The target is a DUF465 domain-containing protein from Burkholderiales.

Target sequence: MPSPPATTPMDQNLRSANRRLIELRMEHADLDDAIDRLGPQTPEQEFLLHRLKKKRLQLRDQIALLEAASQPDEPA

Starting minibinder: PSPEEIKQSKIRLLERIIEQHEAGIAELQRLVEEAENSPTAGSPETQARIRFLKHKLRSFQRLAQIFQEDLEEVKNQ

Structure prediction before any mutation:
């Protein structure tokens, strides 16, 4: 079976989502590294680490949404 | 401690962390320039080192921006 043309609007959205997904995963890894460098937690740094962990959670939520959009056969 | 003392403690910590990351950015920029200008710059090993250093540079730049935003938020409390 020949596949449909690769440049349909749905295919362009999937390619854009995949590029965004790669970027978000890299940013998530960057935050992981920062949290490890600043930790173990000290009382002085606790608020800062909490804010970084919040940003990491926000990235994880964005990644989950894009993963669901990129794989409609497995809805979250 | 008072709410104002807590706020000033957060500001001082964030200013220190930002300074540390900006010093790291300057050092990473220097290392990238050194590697790009080296006699071995064309080698695969040096190019892999440059990619690694640029990845770390981008990470530090992103983190410095995050800390600057946190600093502004704390100042506006």

Nothing here is measured in a lab: every structure and every outcome is a computed prediction.

## Step 1: Positions 10 and 55

We begin with Lys10→Arg/His55→Leu. On the binder's first helix, Lys10 rests against the target's Phe47; on the second, His55 grazes target Met26.

Due to this pair, the predicted interaction is greatly reinforced, and this becomes our working design. Arg10 meets target Glu44, Phe47 and Leu48 and hydrogen-bonds to the Glu44 backbone, while Leu55 settles against Ile22 and Glu23. The binder shifts, giving up some contacts but bringing its Phe52 onto target Met26 and its Lys56 into a salt bridge with Asp30. That new seating may explain the gain, though we cannot credit either mutation alone.

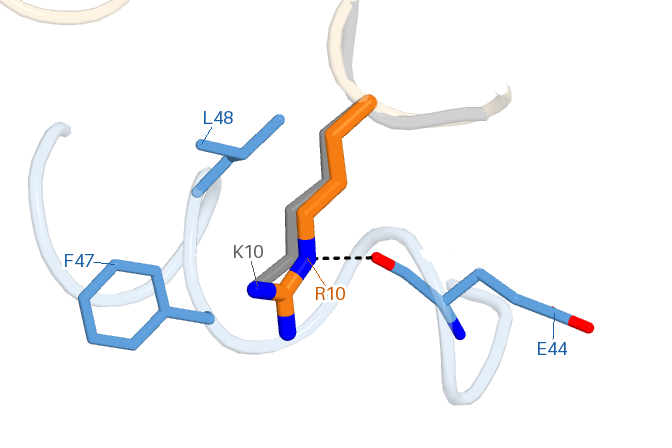
Lys10→Arg, with the old binder overlaid on the new pose: old side chain gray, new one orange, and target Glu44, Phe47 and Leu48 blue. In every panel, a dashed line is a polar contact in that particular model; the description keeps to bonds found in a majority of the models.

## Step 2: Positions 1, 60 and 63

Next comes Pro1→His/Phe60→Lys/Leu63→Met. Pro1 brushes target Glu44, Phe60 lies against Asp30, and Leu63 touches Asp30 and Leu31.

For binding to the target, the trio is predicted to be very harmful. His1 has no lasting contact, while Lys60 and Met63 keep the old partners. Binder Lys56, however, loses its salt bridge to Asp30, which may contribute.

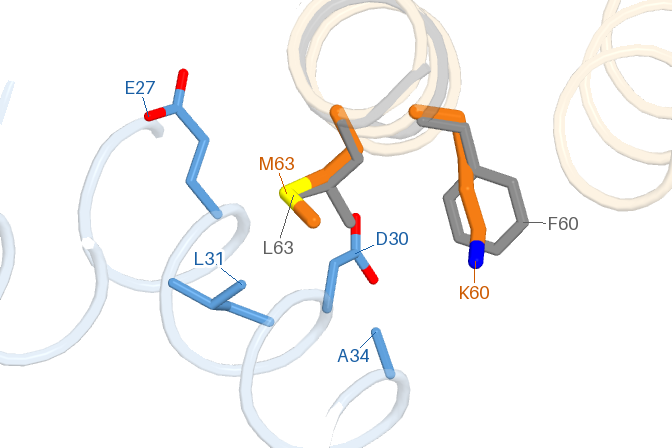
Leu63→Met and Phe60→Lys beside target Glu27, Asp30, Leu31 and Ala34.

## Step 3: Positions 10 and 73

Now consider Arg10→Ala/Glu73→Lys. Arg10 contacts target Glu44, Phe47 and Leu48, and Glu73 forms a salt bridge with Arg51.

The predicted effect on the target: probably a wash, so we keep the working design. Ala10 touches only Phe47, and Lys73 hardly reaches Arg51. Apparently neither the long arginine nor that salt bridge is essential.

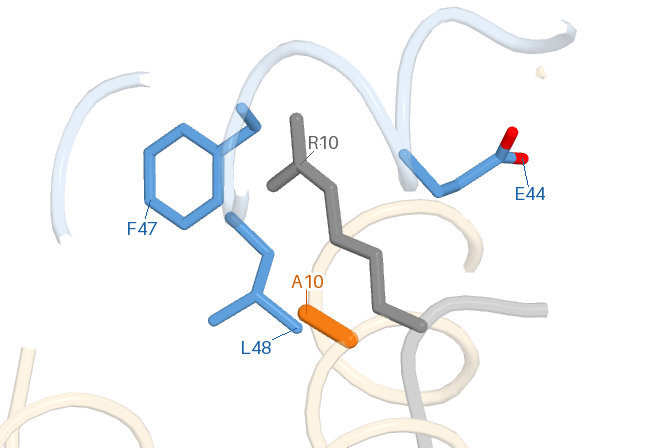
Arg10→Ala with target Glu44, Phe47 and Leu48.

## Step 4: Positions 52, 55 and 56

Phe52→Leu/Leu55→Ala/Lys56→Asn changes a cluster on the second helix. Phe52 touches target Met26, Leu55 covers Ile22 and Glu23, and Lys56 lies along Met26 while pairing with Asp30.

Due to these mutations, the modelled interaction is severely undermined. The binder cannot be placed reliably, so we have no new contacts to read. Shrinking two hydrophobic side chains and removing a charge plausibly takes too much from one patch.

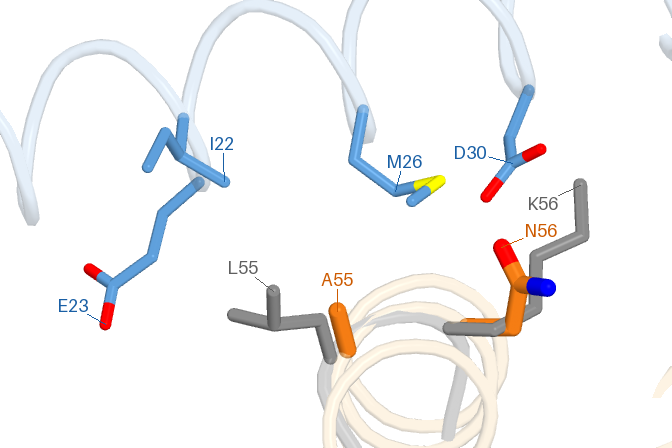
Lys56→Asn and Leu55→Ala, overlaid on the earlier pose, with target Ile22, Glu23, Met26 and Asp30.

## Step 5: Position 59

Here is a single mutation, Ser59→Asp. The serine sits against target Met26 and Glu27 and hydrogen-bonds to Asp30.

For predicted binding, this is very harmful, and again no dependable arrangement emerges. The likely trouble is charge: aspartate would put a carboxylate beside two acidic target residues, where serine offers a neutral hydroxyl.

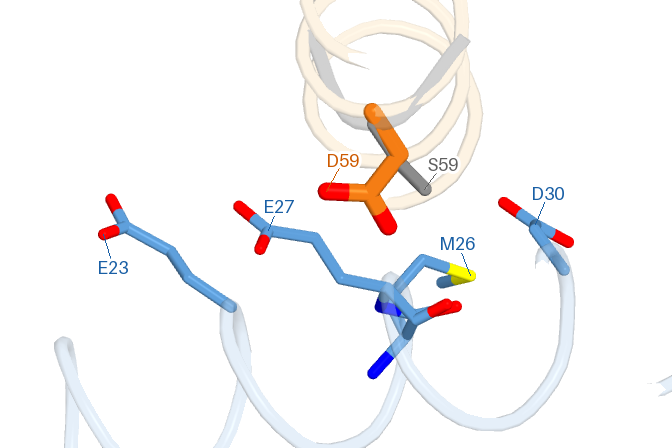
Ser59→Asp, overlaid on the earlier pose, with target Glu23, Met26, Glu27 and Asp30.

## Step 6: Positions 35 and 60

Take Ala35→Leu/Phe60→Lys. Ala35 has no regular contact with the target, and Phe60 leans on its Asp30.

This pair on the target: a large predicted impairment. Leu35 stays out of the interface, and Lys60 gains a salt bridge to Asp30. Meanwhile, binder Lys56 and Asp70 lose their packing against target Asp30 and Arg51, respectively. Those losses may matter, but we cannot assign them to either mutation.

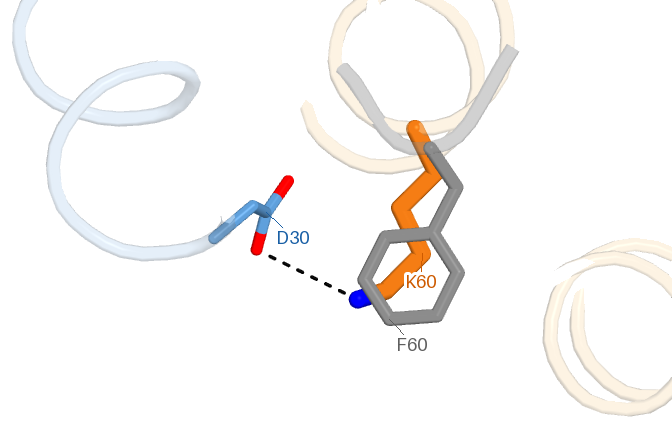
Phe60→Lys beside target Asp30.

## Step 7: Positions 55 and 67

With Leu55→Tyr/Phe67→Trp, two side chains grow. Leu55 contacts target Ile22 and Glu23, and Phe67 contacts Leu52.

Due to the pair, the computed interaction is badly undermined. Trp67 reaches both Leu48 and Leu52, but Tyr55 finds no stable partner. The binder shifts, its Phe52 leaves target Met26, and its Lys56 approaches the similarly charged Arg37. The extra bulk may not fit the earlier seating.

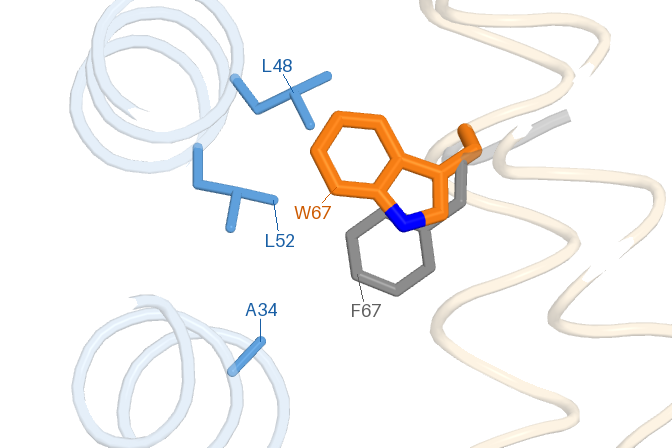
Phe67→Trp with target Ala34, Leu48 and Leu52.

## Step 8: Positions 9, 11 and 21

On the first helix, we have Ser9→Arg/Ile11→Glu/His21→Tyr. Ser9 just reaches target Glu44, Ile11 has no consistent contact, and His21 skims Ala34.

For binding to the target, the set is predicted to be beneficial, and all three join the working design. Arg9 now rests against Glu44, Glu11 stays clear, and Tyr21 only brushes Asp30 and Ala34. A positive charge near Glu44 may help, but these sparse contacts explain little.

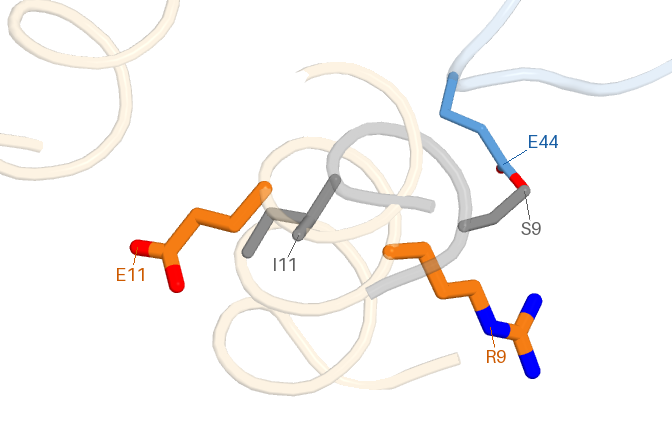
Ser9→Arg and Ile11→Glu with target Glu44.

## Step 9: Position 13

What about Leu13→Phe? The leucine nestles against target Leu38, Glu44 and Gln45.

Its predicted effect on the target: probable impairment, and a large one. Phe13 keeps Leu38 and Gln45 and trades Glu44 for Leu48. That modest exchange does not explain so large a drop.

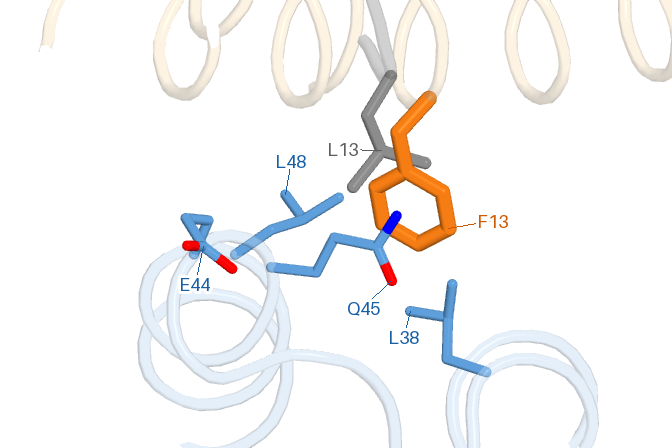
Leu13→Phe among target Leu38, Glu44, Gln45 and Leu48.

## Step 10: Position 70

Now we come to Asp70→Ile. The aspartate lies against target Arg51 and forms a salt bridge with it.

Due to this mutation, the predicted interaction is reinforced, and we carry it forward. Ile70 touches Phe47 and Leu48 as well as Arg51. Covering that hydrophobic patch is probably worth more than the charge pair. Elsewhere, binder Arg62 loses a salt bridge to target Glu27, but also moves away from the positive Arg20.

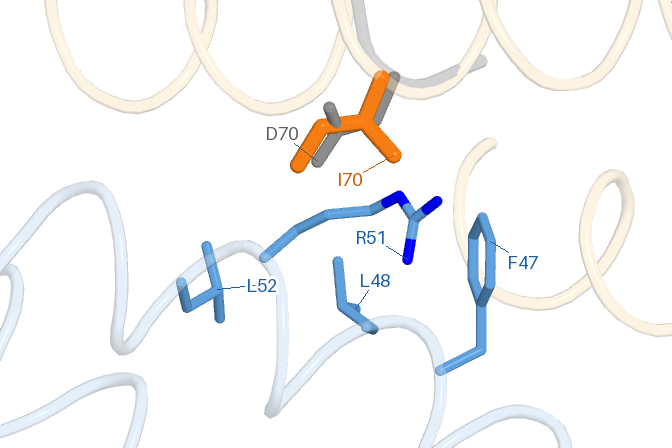
Asp70→Ile with target Phe47, Leu48, Arg51 and Leu52.

## Step 11: Position 13

We return to the first helix with Leu13→Tyr. In the current working design, Leu13 touches target Glu44, Gln45 and Leu48.

For predicted binding, the mutation is inconsequential, and leucine stays. Tyr13 keeps the same partners. An aromatic ring can evidently fit, at least in this background, so size alone is a poor explanation for the phenylalanine result.

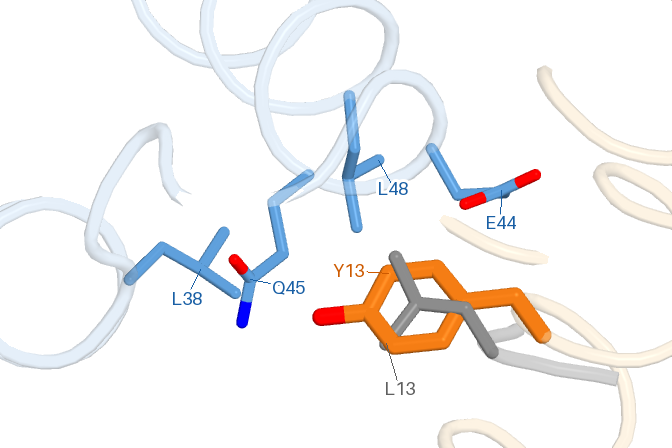
Leu13→Tyr among target Leu38, Glu44, Gln45 and Leu48.

## Step 12: Position 60

Phe60→Lys now appears on its own. At this point, the phenylalanine makes only glancing contact with target Asp30.

The computed effect on the target: a probable wash, so Phe60 remains. Lys60 forms a salt bridge with Asp30, perhaps adding little because binder Lys56 already supplies one. The drops in steps 2 and 6 may therefore reflect the accompanying mutations or the earlier background.

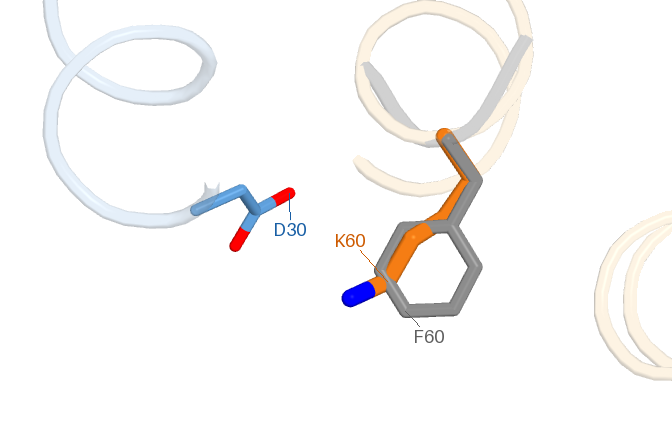
Phe60→Lys next to target Asp30.

## Step 13: Positions 10, 63 and 77

Next is Arg10→His/Leu63→Arg/Gln77→Leu. Arg10 lies against target Glu44 and Phe47, Leu63 meets Asp30, and Gln77 grazes Phe47.

Due to these three, the modelled interaction is strongly undermined. His10 keeps both partners, and Leu77 has no lasting contact. Arg63 touches Asp30 and gains a salt bridge to target Asp33, but also sits close to Arg37. Repulsion there is one possible cause, though this step does not isolate it.

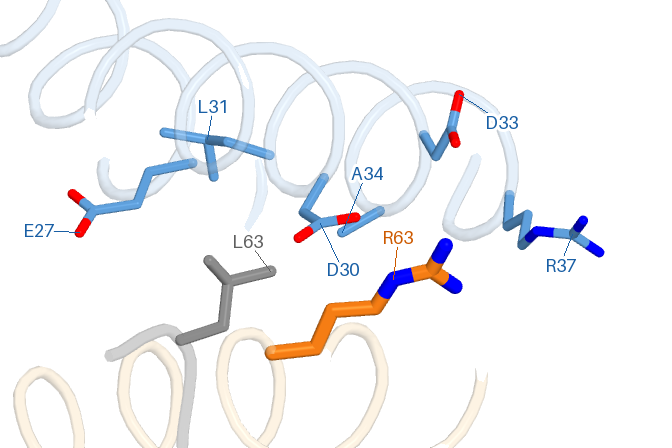
Leu63→Arg with target Glu27, Asp30, Leu31, Asp33, Ala34 and Arg37.

## Step 14: Positions 10 and 56

Consider Arg10→Asn/Lys56→Tyr. Arg10 touches target Glu44 and Phe47, while Lys56 runs along Met26 and pairs with Asp30.

For binding, this combination is expected to be very harmful, and the binder has no trustworthy placement. Since position 10 tolerates alanine in step 3, suspicion falls on the loss of Lys56 and its salt bridge, although asparagine could contribute.

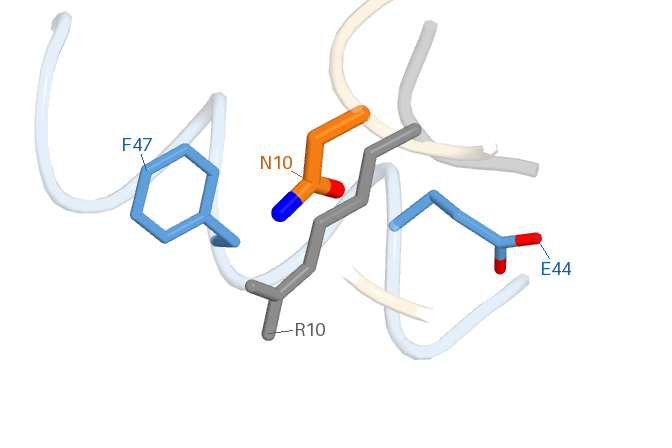
Arg10→Asn with target Glu44 and Phe47.

## Step 15: Positions 14, 55 and 66

Leu14→Trp/Leu55→Trp/Ile66→Phe introduces three aromatics. Leu14 touches target Leu48, Leu55 covers Ile22 and Glu23, and Ile66 skims Leu52 and Lys55.

The trio on the target: a large predicted impairment. Trp14 adds Leu52 and Phe66 settles against target Lys55, but binder Trp55 keeps only Ile22. Binder Phe67 and Ile70 both lose target Leu48, suggesting that the bigger rings disrupt existing packing.

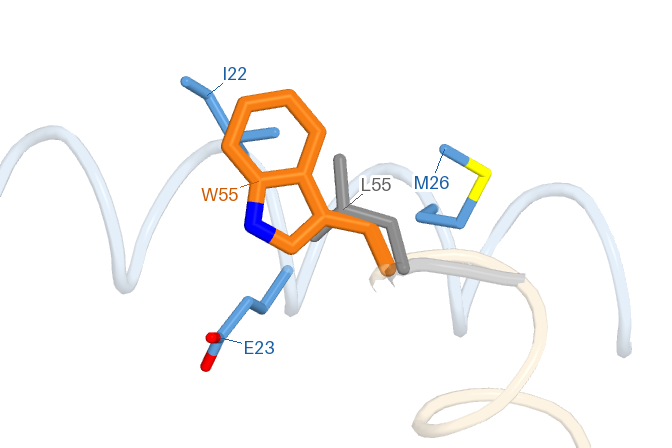
Leu55→Trp beside target Ile22, Glu23 and Met26.

## Step 16: Position 10

Here we have Arg10→Val, replacing the arginine that rests on target Glu44 and Phe47.

With this mutation, the predicted interaction is essentially undisturbed, and Arg10 stays. Val10 keeps both partners, while binder Ile6 picks up target Pro43 and binder Arg62 regains its salt bridge to Glu27. Position 10 seems not to need a positive charge.

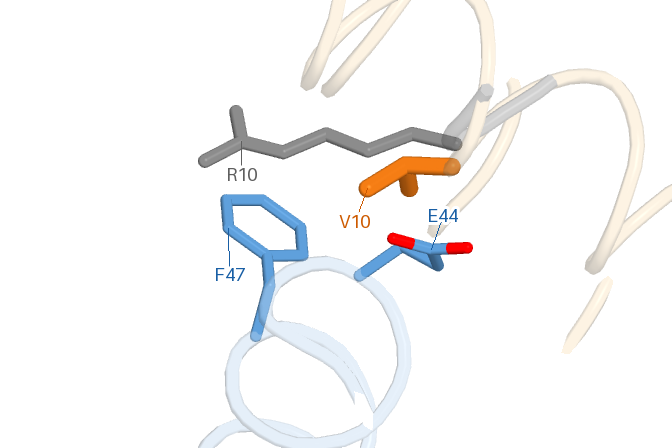
Arg10→Val beside target Glu44 and Phe47.

## What this target wants

The best design is the one from step 10, predicted to be far better than the start. It carries Ser9→Arg/Lys10→Arg/Ile11→Glu/His21→Tyr/His55→Leu/Asp70→Ile.

Final sequence: PSPEEIKQRRERLLERIIEQYEAGIAELQRLVEEAENSPTAGSPETQARIRFLKLKLRSFQRLAQIFQEILEEVKNQ

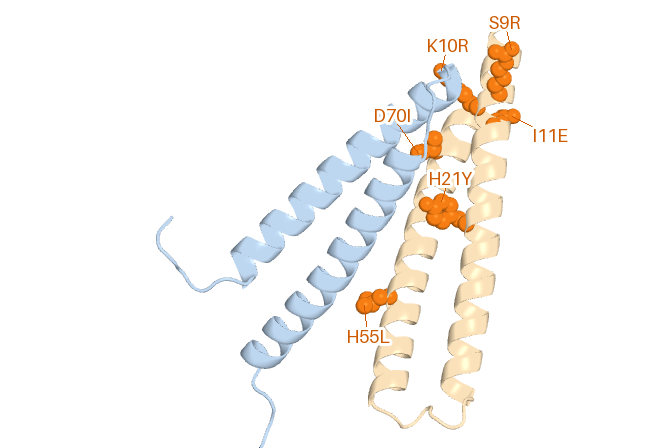
The final complex, with the target pale blue, the binder pale orange, and side chains that differ from the start as orange spheres.

The predictions favor a binder that covers two patches. Along the largely acidic stretch from target Ile22 to Asp30, they favor hydrophobic Phe52, Leu55 and Leu63 on the binder, with a positive Lys56 and a small, neutral Ser59 both engaging Asp30. Of these, only Ser59 is tested alone.

Around target Phe47, Leu48 and Leu52, they favor hydrophobic side chains: binder Leu13, Leu14, Phe67 and, most clearly, Ile70. Binder position 10 is more permissive, with valine doing about as well as arginine, while position 13 accepts tyrosine but fares poorly with phenylalanine in an earlier background.

The predictions argue against aspartate at binder position 59, against combinations that replace Lys56, and against adding several bulky aromatics at once, as in both sets that enlarge Leu55. Nor do they reward every salt bridge: adding one at position 60 brings no clear gain, while trading one for hydrophobic contact at position 70 improves predicted binding.